Scientist: The target is a predicted Rrf2-family transcriptional regulator of sulfate adenylyltransferase from Streptosporangiaceae, possibly just one domain of it: MRISARTQYALGAMLALAVADSPVHAERIAVTQDIPRRFCDNILLQLRRAGLIRSQRGPDGGYWLARPPGEIALADVIRVTEGAEQALRPFSPAAAPLAEIWDRLRSHEDALLSEITLADVVASRDRPNGGAASNGGPPADAPAGREVP

The starting design is a 72-residue minibinder: DDEVMKFLEKLAKDPVDAEFGLEYLEEYGDPELMRRYLKAIRENGLAESLSDKFQPVLEKYEKEEEEEEEEQ

What does the site look like?

Colleague: The target's helices supply Ala5, Arg6, Tyr9, Arg37, Arg38, Phe39, Asn42, Ile43, Leu45 and Arg49, and its loops add Arg2, Ser4 and Pro36. The site therefore mixes aromatic and aliphatic surface with positive charge. All structures and outcomes here are computed, so each verdict comes from a prediction rather than an assay.

Scientist: Take each design against its parent, the best design so far. How would you label D17E, E19M and G21A together: beneficial, detrimental or neutral?

Colleague: Detrimental, by prediction, so the starting design remains the parent. All three substitutions sit in binder helix 2, where they lengthen one acid, remove another and add a methyl group. Neither design can be placed reliably on the target, so contacts cannot explain the difference.

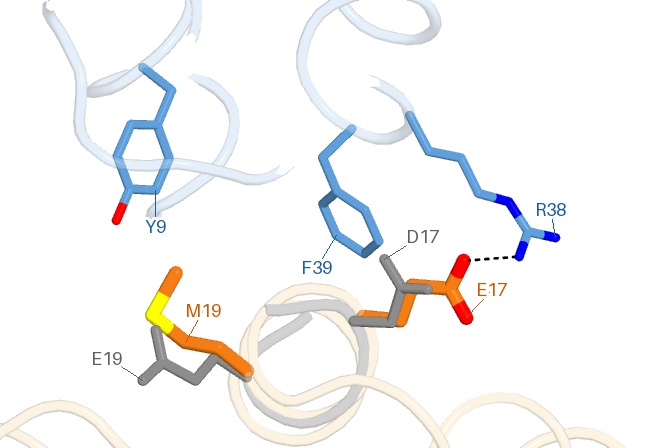
D17E and E19M near target Tyr9, Arg38 and Phe39, with the old binder laid onto the new pose, old side chains in gray, new ones in orange and target residues in blue. Only one of the repeated predictions is pictured each time, with dashes for its possible hydrogen bonds; the description keeps to bonds found in a majority of the models.

Scientist: Is the design with V4T, F7T and Y24F worth pursuing for binding?

Colleague: Yes, it is predicted to bind far better, and it becomes the parent. Where the start has no dependable placement, this design has a defined interface. In binder helix 1, Thr7 rests against target Pro36 and Phe39, while Thr4 grazes target Arg38 and Phe39. In helix 2, Phe24 lies against target Arg38, Phe39 and Asn42. A smaller residue at position 7 may let the helix approach, and losing the hydroxyl at 24 may make that ring easier to bury, but the credit cannot be divided.

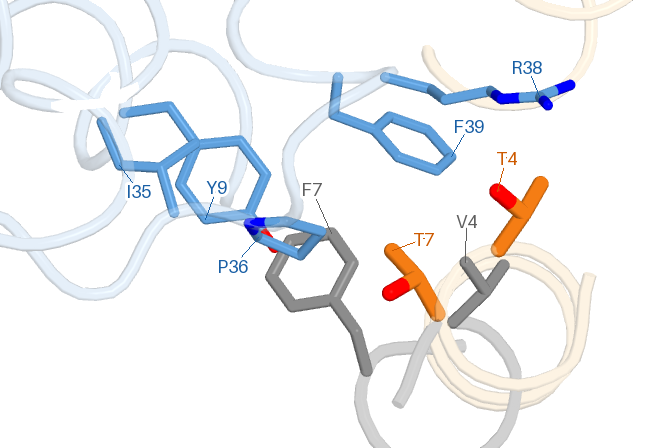
F7T and V4T with target Tyr9, Ile35, Pro36, Arg38 and Phe39.

Scientist: Do D14N, V16S and Y28E hurt binding?

Colleague: No, they are predicted to help, and all three carry forward. The contacts don't show why, since each gets lighter. Binder Asp14, in a loop, forms a salt bridge with target Arg2, which Asn14 only brushes. In binder helix 2, Val16 and Tyr28 pack against target Ser4 and Arg38 respectively, while Ser16 and Glu28 hardly reach them. An acid at 28 may nonetheless suit its positive surroundings.

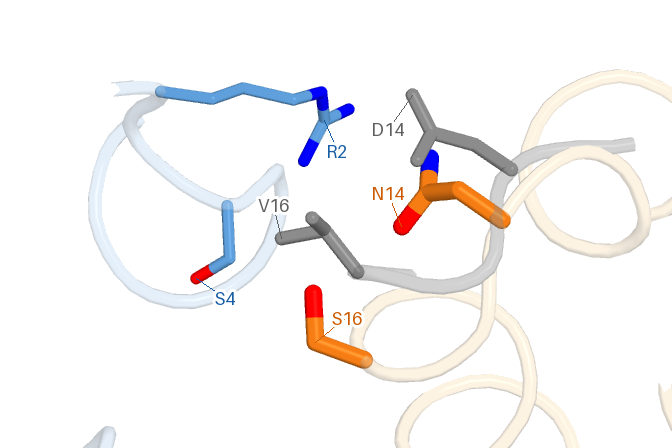
V16S and D14N with target Arg2 and Ser4.

Scientist: Assess whether S16W, F20L and F24V damage binding.

Colleague: They do; predicted binding suffers greatly, and the parent stays. All lie in binder helix 2. Trp16 gains packing against target Arg2 and Ser4. Leu20 keeps Phe20's contacts with target Arg6, Tyr9 and Phe39 but misses Ile43, and Val24 meets the same partners as Phe24 with a smaller side chain. Elsewhere, binder Glu28 settles against target Arg38, while binder Glu3 loses its hydrogen bond to the backbone of target Arg37 and sits near the like charge of target Asp34. Removing the rings plausibly leaves the hydrophobic surface poorly covered, though no substitution is isolated.

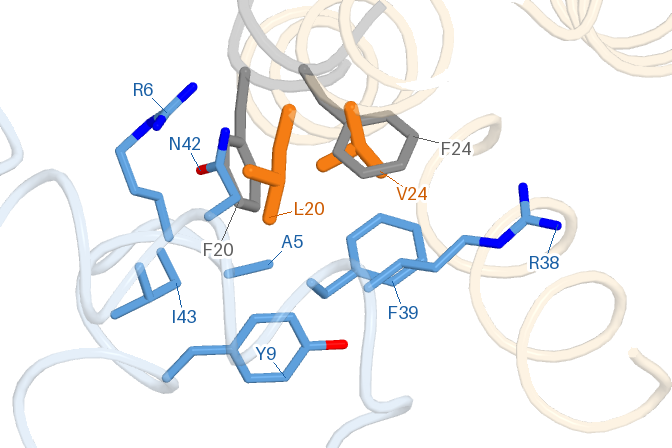
F20L and F24V with target Arg6, Tyr9, Arg38, Phe39, Asn42 and Ile43.

Scientist: What happens to affinity when E3K and E23K are introduced?

Colleague: Predicted affinity falls sharply, so neither is kept. In the parent, Glu3 in helix 1 lies against target Pro36 and hydrogen-bonds to the backbone of target Arg37, and Glu23 in helix 2 forms a salt bridge with target Arg6. With the lysines, no reliable binding mode emerges. Reversing these charges beside an arginine-rich surface probably turns attraction into repulsion.

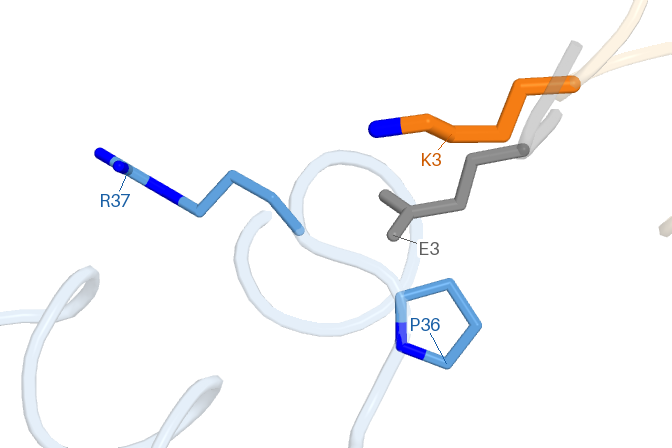
E3K near target Pro36 and Arg37, with the variant laid onto the parent's pose.

Scientist: Does L22I leave affinity intact?

Colleague: Predicted affinity actually increases, and Ile22 joins the parent. Neither leucine nor isoleucine at this helix 2 position touches the target consistently, so the contacts offer no explanation. Moving the side chain's branch point might adjust packing within the binder.

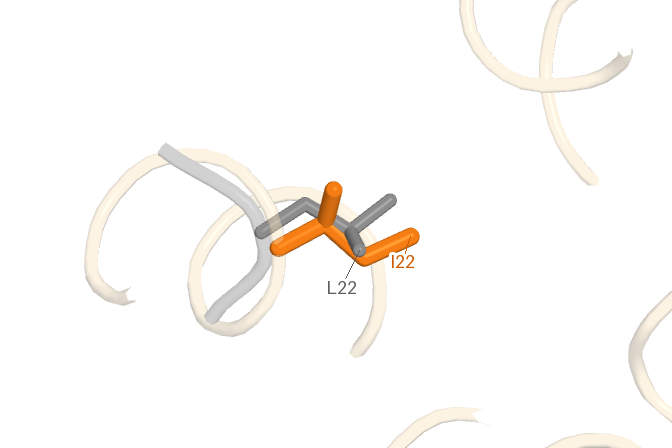
L22I, with no target residue close enough to be drawn.

Scientist: Choose one label for D1L, L8Y and E23R: beneficial, detrimental or neutral.

Colleague: Strongly detrimental in the prediction, and the parent stands. Its Asp1, at the chain's tip, pairs with target Arg38, its Leu8 in helix 1 packs against target Phe39, and its Glu23 pairs with target Arg6. The new design has no trustworthy placement. Position 23 again puts a positive charge where it would face an arginine, but the lost acid at 1 or the bulkier tyrosine at 8 could also be responsible.

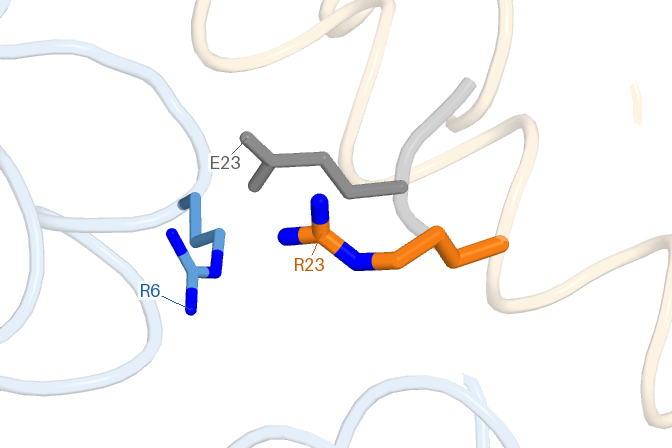
E23R with target Arg6.

Scientist: Is the design with Y37H and L46V worth pursuing?

Colleague: Yes, it is expected to bind better, and it becomes the parent. Binder position 37 is in helix 3 and position 46 is in a loop, and neither makes lasting contact with the target before or after. Both side chains shrink, so an indirect effect through the binder's fold is possible, but the contacts leave the gain unexplained.

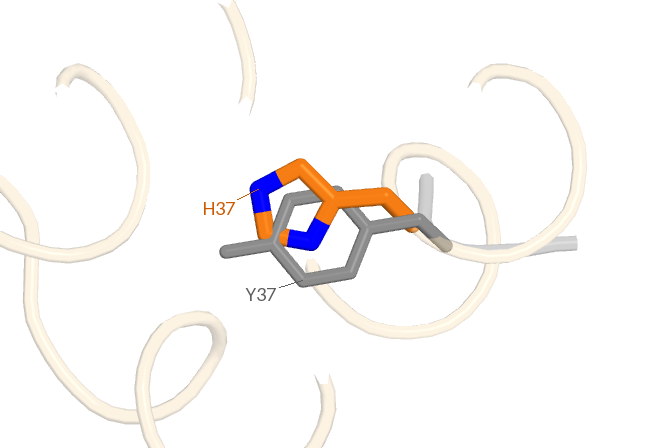
Y37H, with no target residue near enough to appear.

Scientist: Do F20M and E23L hurt binding?

Colleague: Yes, they hurt predicted binding badly and are dropped. In the parent, Phe20 nestles among target Arg6, Tyr9, Phe39 and Ile43, while Glu23, a helical turn away, pairs with that same arginine. With a flexible chain replacing the ring and a hydrocarbon replacing the acid, the binder's placement becomes uncertain. This design alone cannot tell the two losses apart.

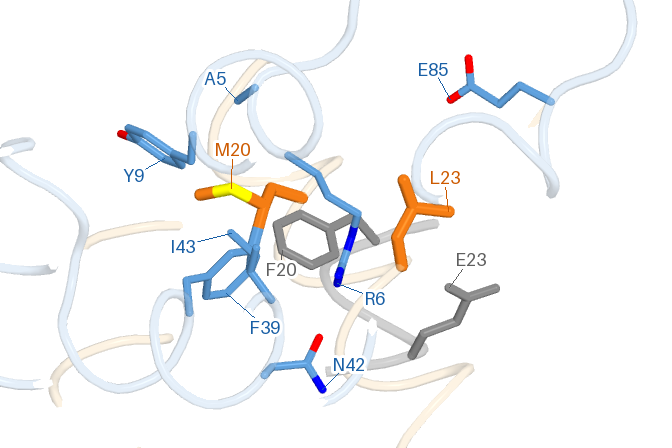
F20M and E23L with target Arg6, Tyr9, Phe39, Asn42 and Ile43.

Scientist: Assess whether D17Q and F24M damage binding.

Colleague: They do; modelled binding suffers heavily, so the parent is unchanged. Binder Asp17 forms a salt bridge with target Arg2 and a hydrogen bond to the backbone of target Ala5, whereas neutral Gln17 hydrogen-bonds to target Tyr9. Binder Met24 retains target Phe39 and Asn42 but loses Arg38.

The whole binder also shifts. Its Thr4 and Thr7 gain target Pro36 and Ile35 respectively, and its Lys10 pairs with target Asp34. Meanwhile its Glu3 leaves target Pro36, its Thr7 leaves target Phe39, and its Glu23 parts from target Arg6. The short acid, the ring or both may hold the binder in register, and the new contacts apparently don't compensate.

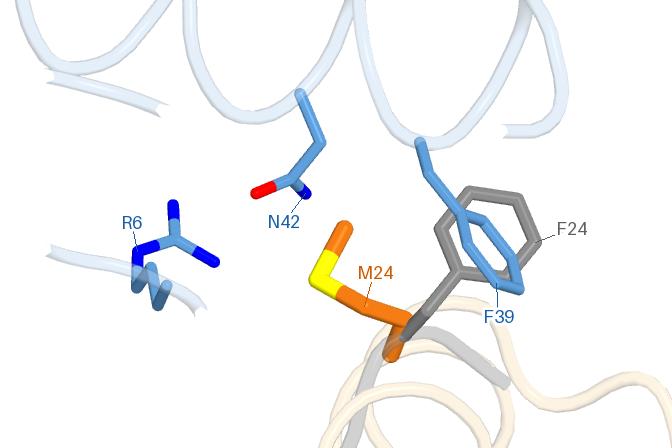
F24M near target Arg6, Phe39 and Asn42, with the old binder laid onto the new pose.

Scientist: What happens to affinity with L11M and D30W?

Colleague: Computed affinity falls, and neither carries forward. In binder helix 1, Met11 packs against target Phe39 as Leu11 does. Binder Asp30, in a loop, just reaches target Arg38, while Trp30 has no consistent partner. The contacts change too little to settle the cause, which could be methionine's flexibility or the loss of a negative charge near the arginine.

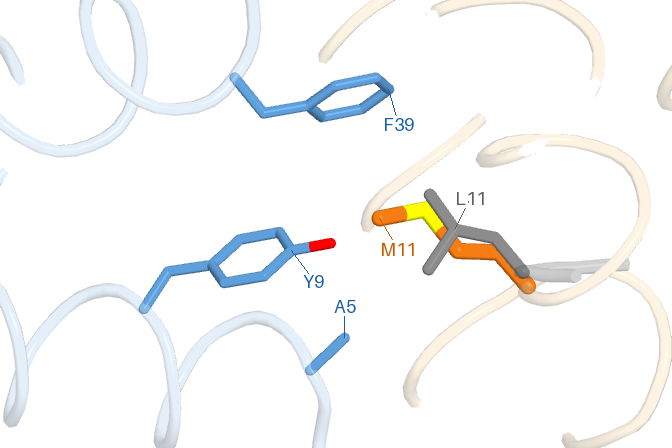
L11M with target Ala5, Tyr9 and Phe39.

Scientist: Does T7V leave affinity intact?

Colleague: No, predicted affinity drops steeply, so the binder keeps Thr7. Both residues lie against target Pro36 and Phe39. Elsewhere, binder Thr4 gains packing against target Phe39, and binder Glu27 loses its salt bridge with target Arg49. Valine has nearly threonine's shape, with a methyl in place of the hydroxyl, so the hydroxyl seems to matter. It may influence how the binder sits, though the local contacts don't reveal how.

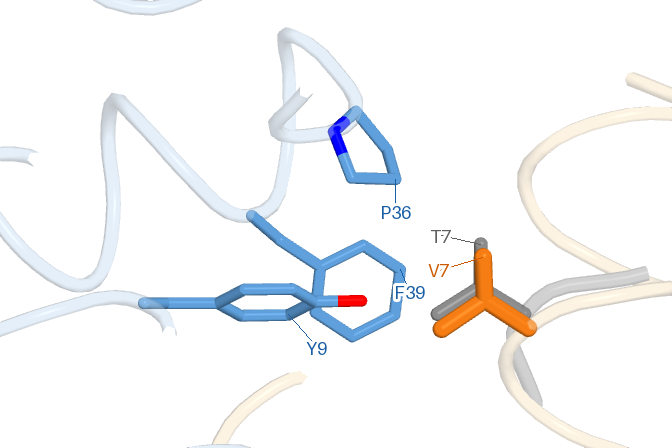
T7V with target Tyr9, Pro36 and Phe39.

Scientist: Which label fits T4V, E28Y and A40V: beneficial, detrimental or neutral?

Colleague: Detrimental, by a wide predicted margin, and the parent stays. Binder Val4 packs against target Arg38 as Thr4 does. In this parent, Glu28 forms a salt bridge with that arginine, and Tyr28 offers only packing. Binder position 40, in helix 3, has no regular target contact either way. Binder Asp17 also gains packing against target Ala5, while binder Glu27 loses it with target Leu45. The lost charge pair is a plausible cause, but it isn't tested alone.

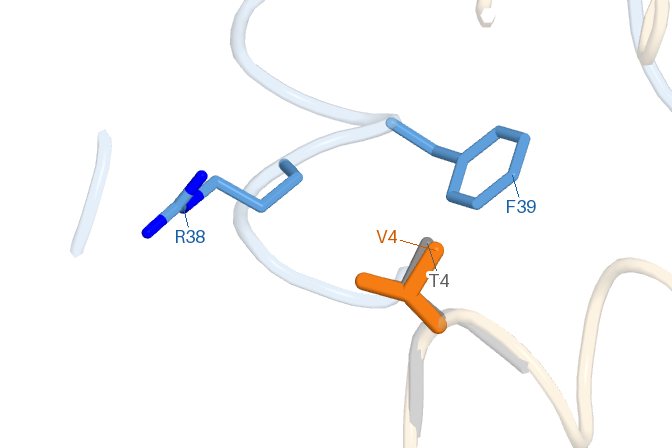
T4V with target Arg38 and Phe39.

Scientist: Is F20M by itself worth pursuing?

Colleague: No, it is predicted to bind far worse, and the binder keeps Phe20. Without that ring against target Arg6, Tyr9, Phe39 and Ile43, no convincing complex forms in the model, even with binder Glu23 present. Hydrophobicity alone seems insufficient here, and the flat, rigid ring probably supplies the fit. This substitution could also account for the earlier result with E23L, which therefore says little about leucine at 23.

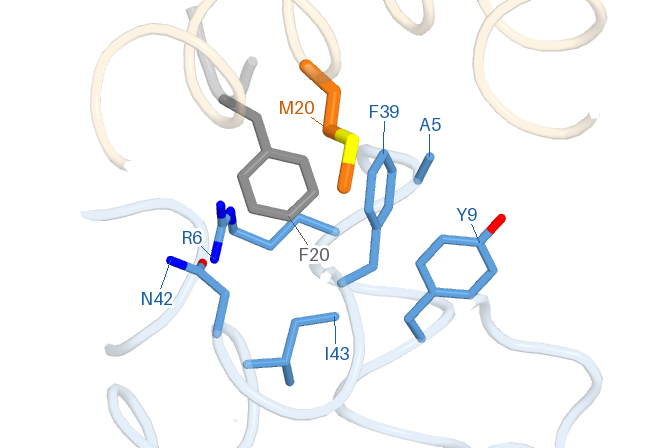
F20M with target Ala5, Arg6, Tyr9, Phe39, Asn42 and Ile43.

Scientist: Do S16P, E19Y and F20E hurt binding?

Colleague: Yes, they severely hurt predicted binding, and none is retained. The parent's Ser16 only skims target Arg2 and Ser4, and its Glu19 only skims target Arg6, whereas its Phe20 is well packed. The new design has no dependable position on the target. Glutamate at 20 would be costly to bury among hydrophobic residues, and proline might also alter helix 2.

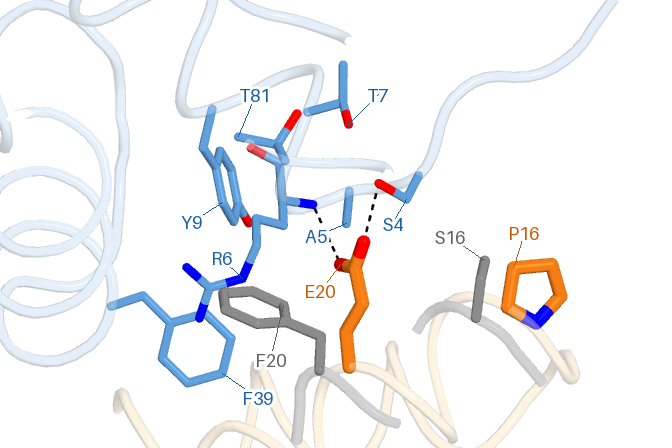
F20E and S16P with target Ser4, Ala5, Arg6, Tyr9 and Phe39.

Scientist: Assess whether E19Q and F20D damage binding.

Colleague: They do; expected binding is far weaker, and the parent stands. The binder's placement is again unresolved. Its Glu19 has only a glancing contact with target Arg6, so losing Phe20's packing is the likelier cause. Despite that nearby arginine, an acid appears to be a poor replacement for the ring.

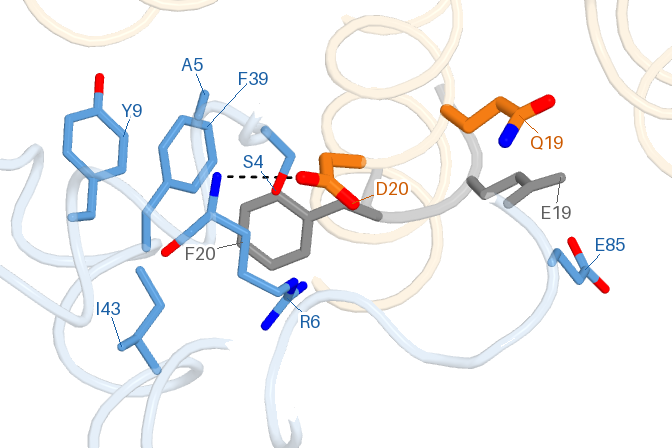
F20D and E19Q with target Ala5, Arg6, Tyr9, Phe39 and Ile43.

Scientist: Which design is best overall?

Colleague: The one carrying V4T, F7T, D14N, V16S, L22I, Y24F, Y28E, Y37H and L46V. It is predicted to bind far better than the start, with a confidently modelled interface. Its sequence is: DDETMKTLEKLAKNPSDAEFGIEFLEEEGDPELMRRHLKAIRENGVAESLSDKFQPVLEKYEKEEEEEEEEQ

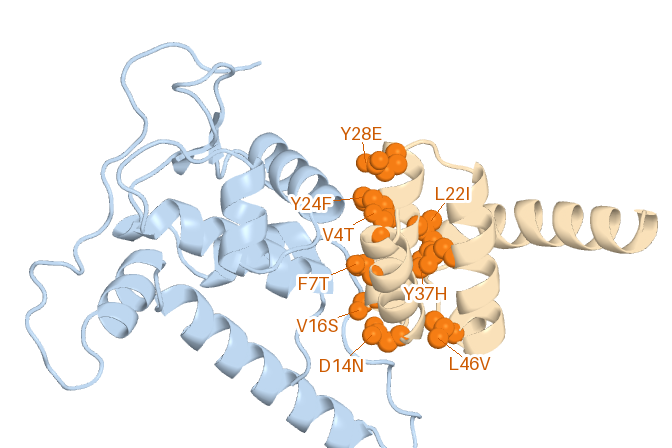
The whole final complex, with the target in pale blue, the binder in pale orange and side chains that differ from the start as orange spheres.

Scientist: So what does this target want from a binder?

Colleague: The predictions favor a hydrophobic center built around target Phe39. Binder helix 2 supplies Phe20, which also reaches target Arg6, Tyr9 and Ile43, and Phe24, which also meets target Arg38 and Asn42. Helix 1 adds Leu8, Leu11 and the small, polar Thr7, with its Glu3 and Thr4 against target Pro36 and Arg38 respectively. Of these, Phe20 and Thr7 have the firmest support, because each is tested alone.

Around that center, the predictions favor acids facing arginines: binder Asp17, Glu23, Glu27 and Glu28 pair with target Arg2, Arg6, Arg49 and Arg38 respectively, although no design isolates any one of those acids. Away from the interface, they favor binder Ile22 and the combination of His37 and Val46. They argue against replacing either phenylalanine with a nonaromatic side chain, putting valine at position 7, and neutralizing those acids or making the binding face more positive.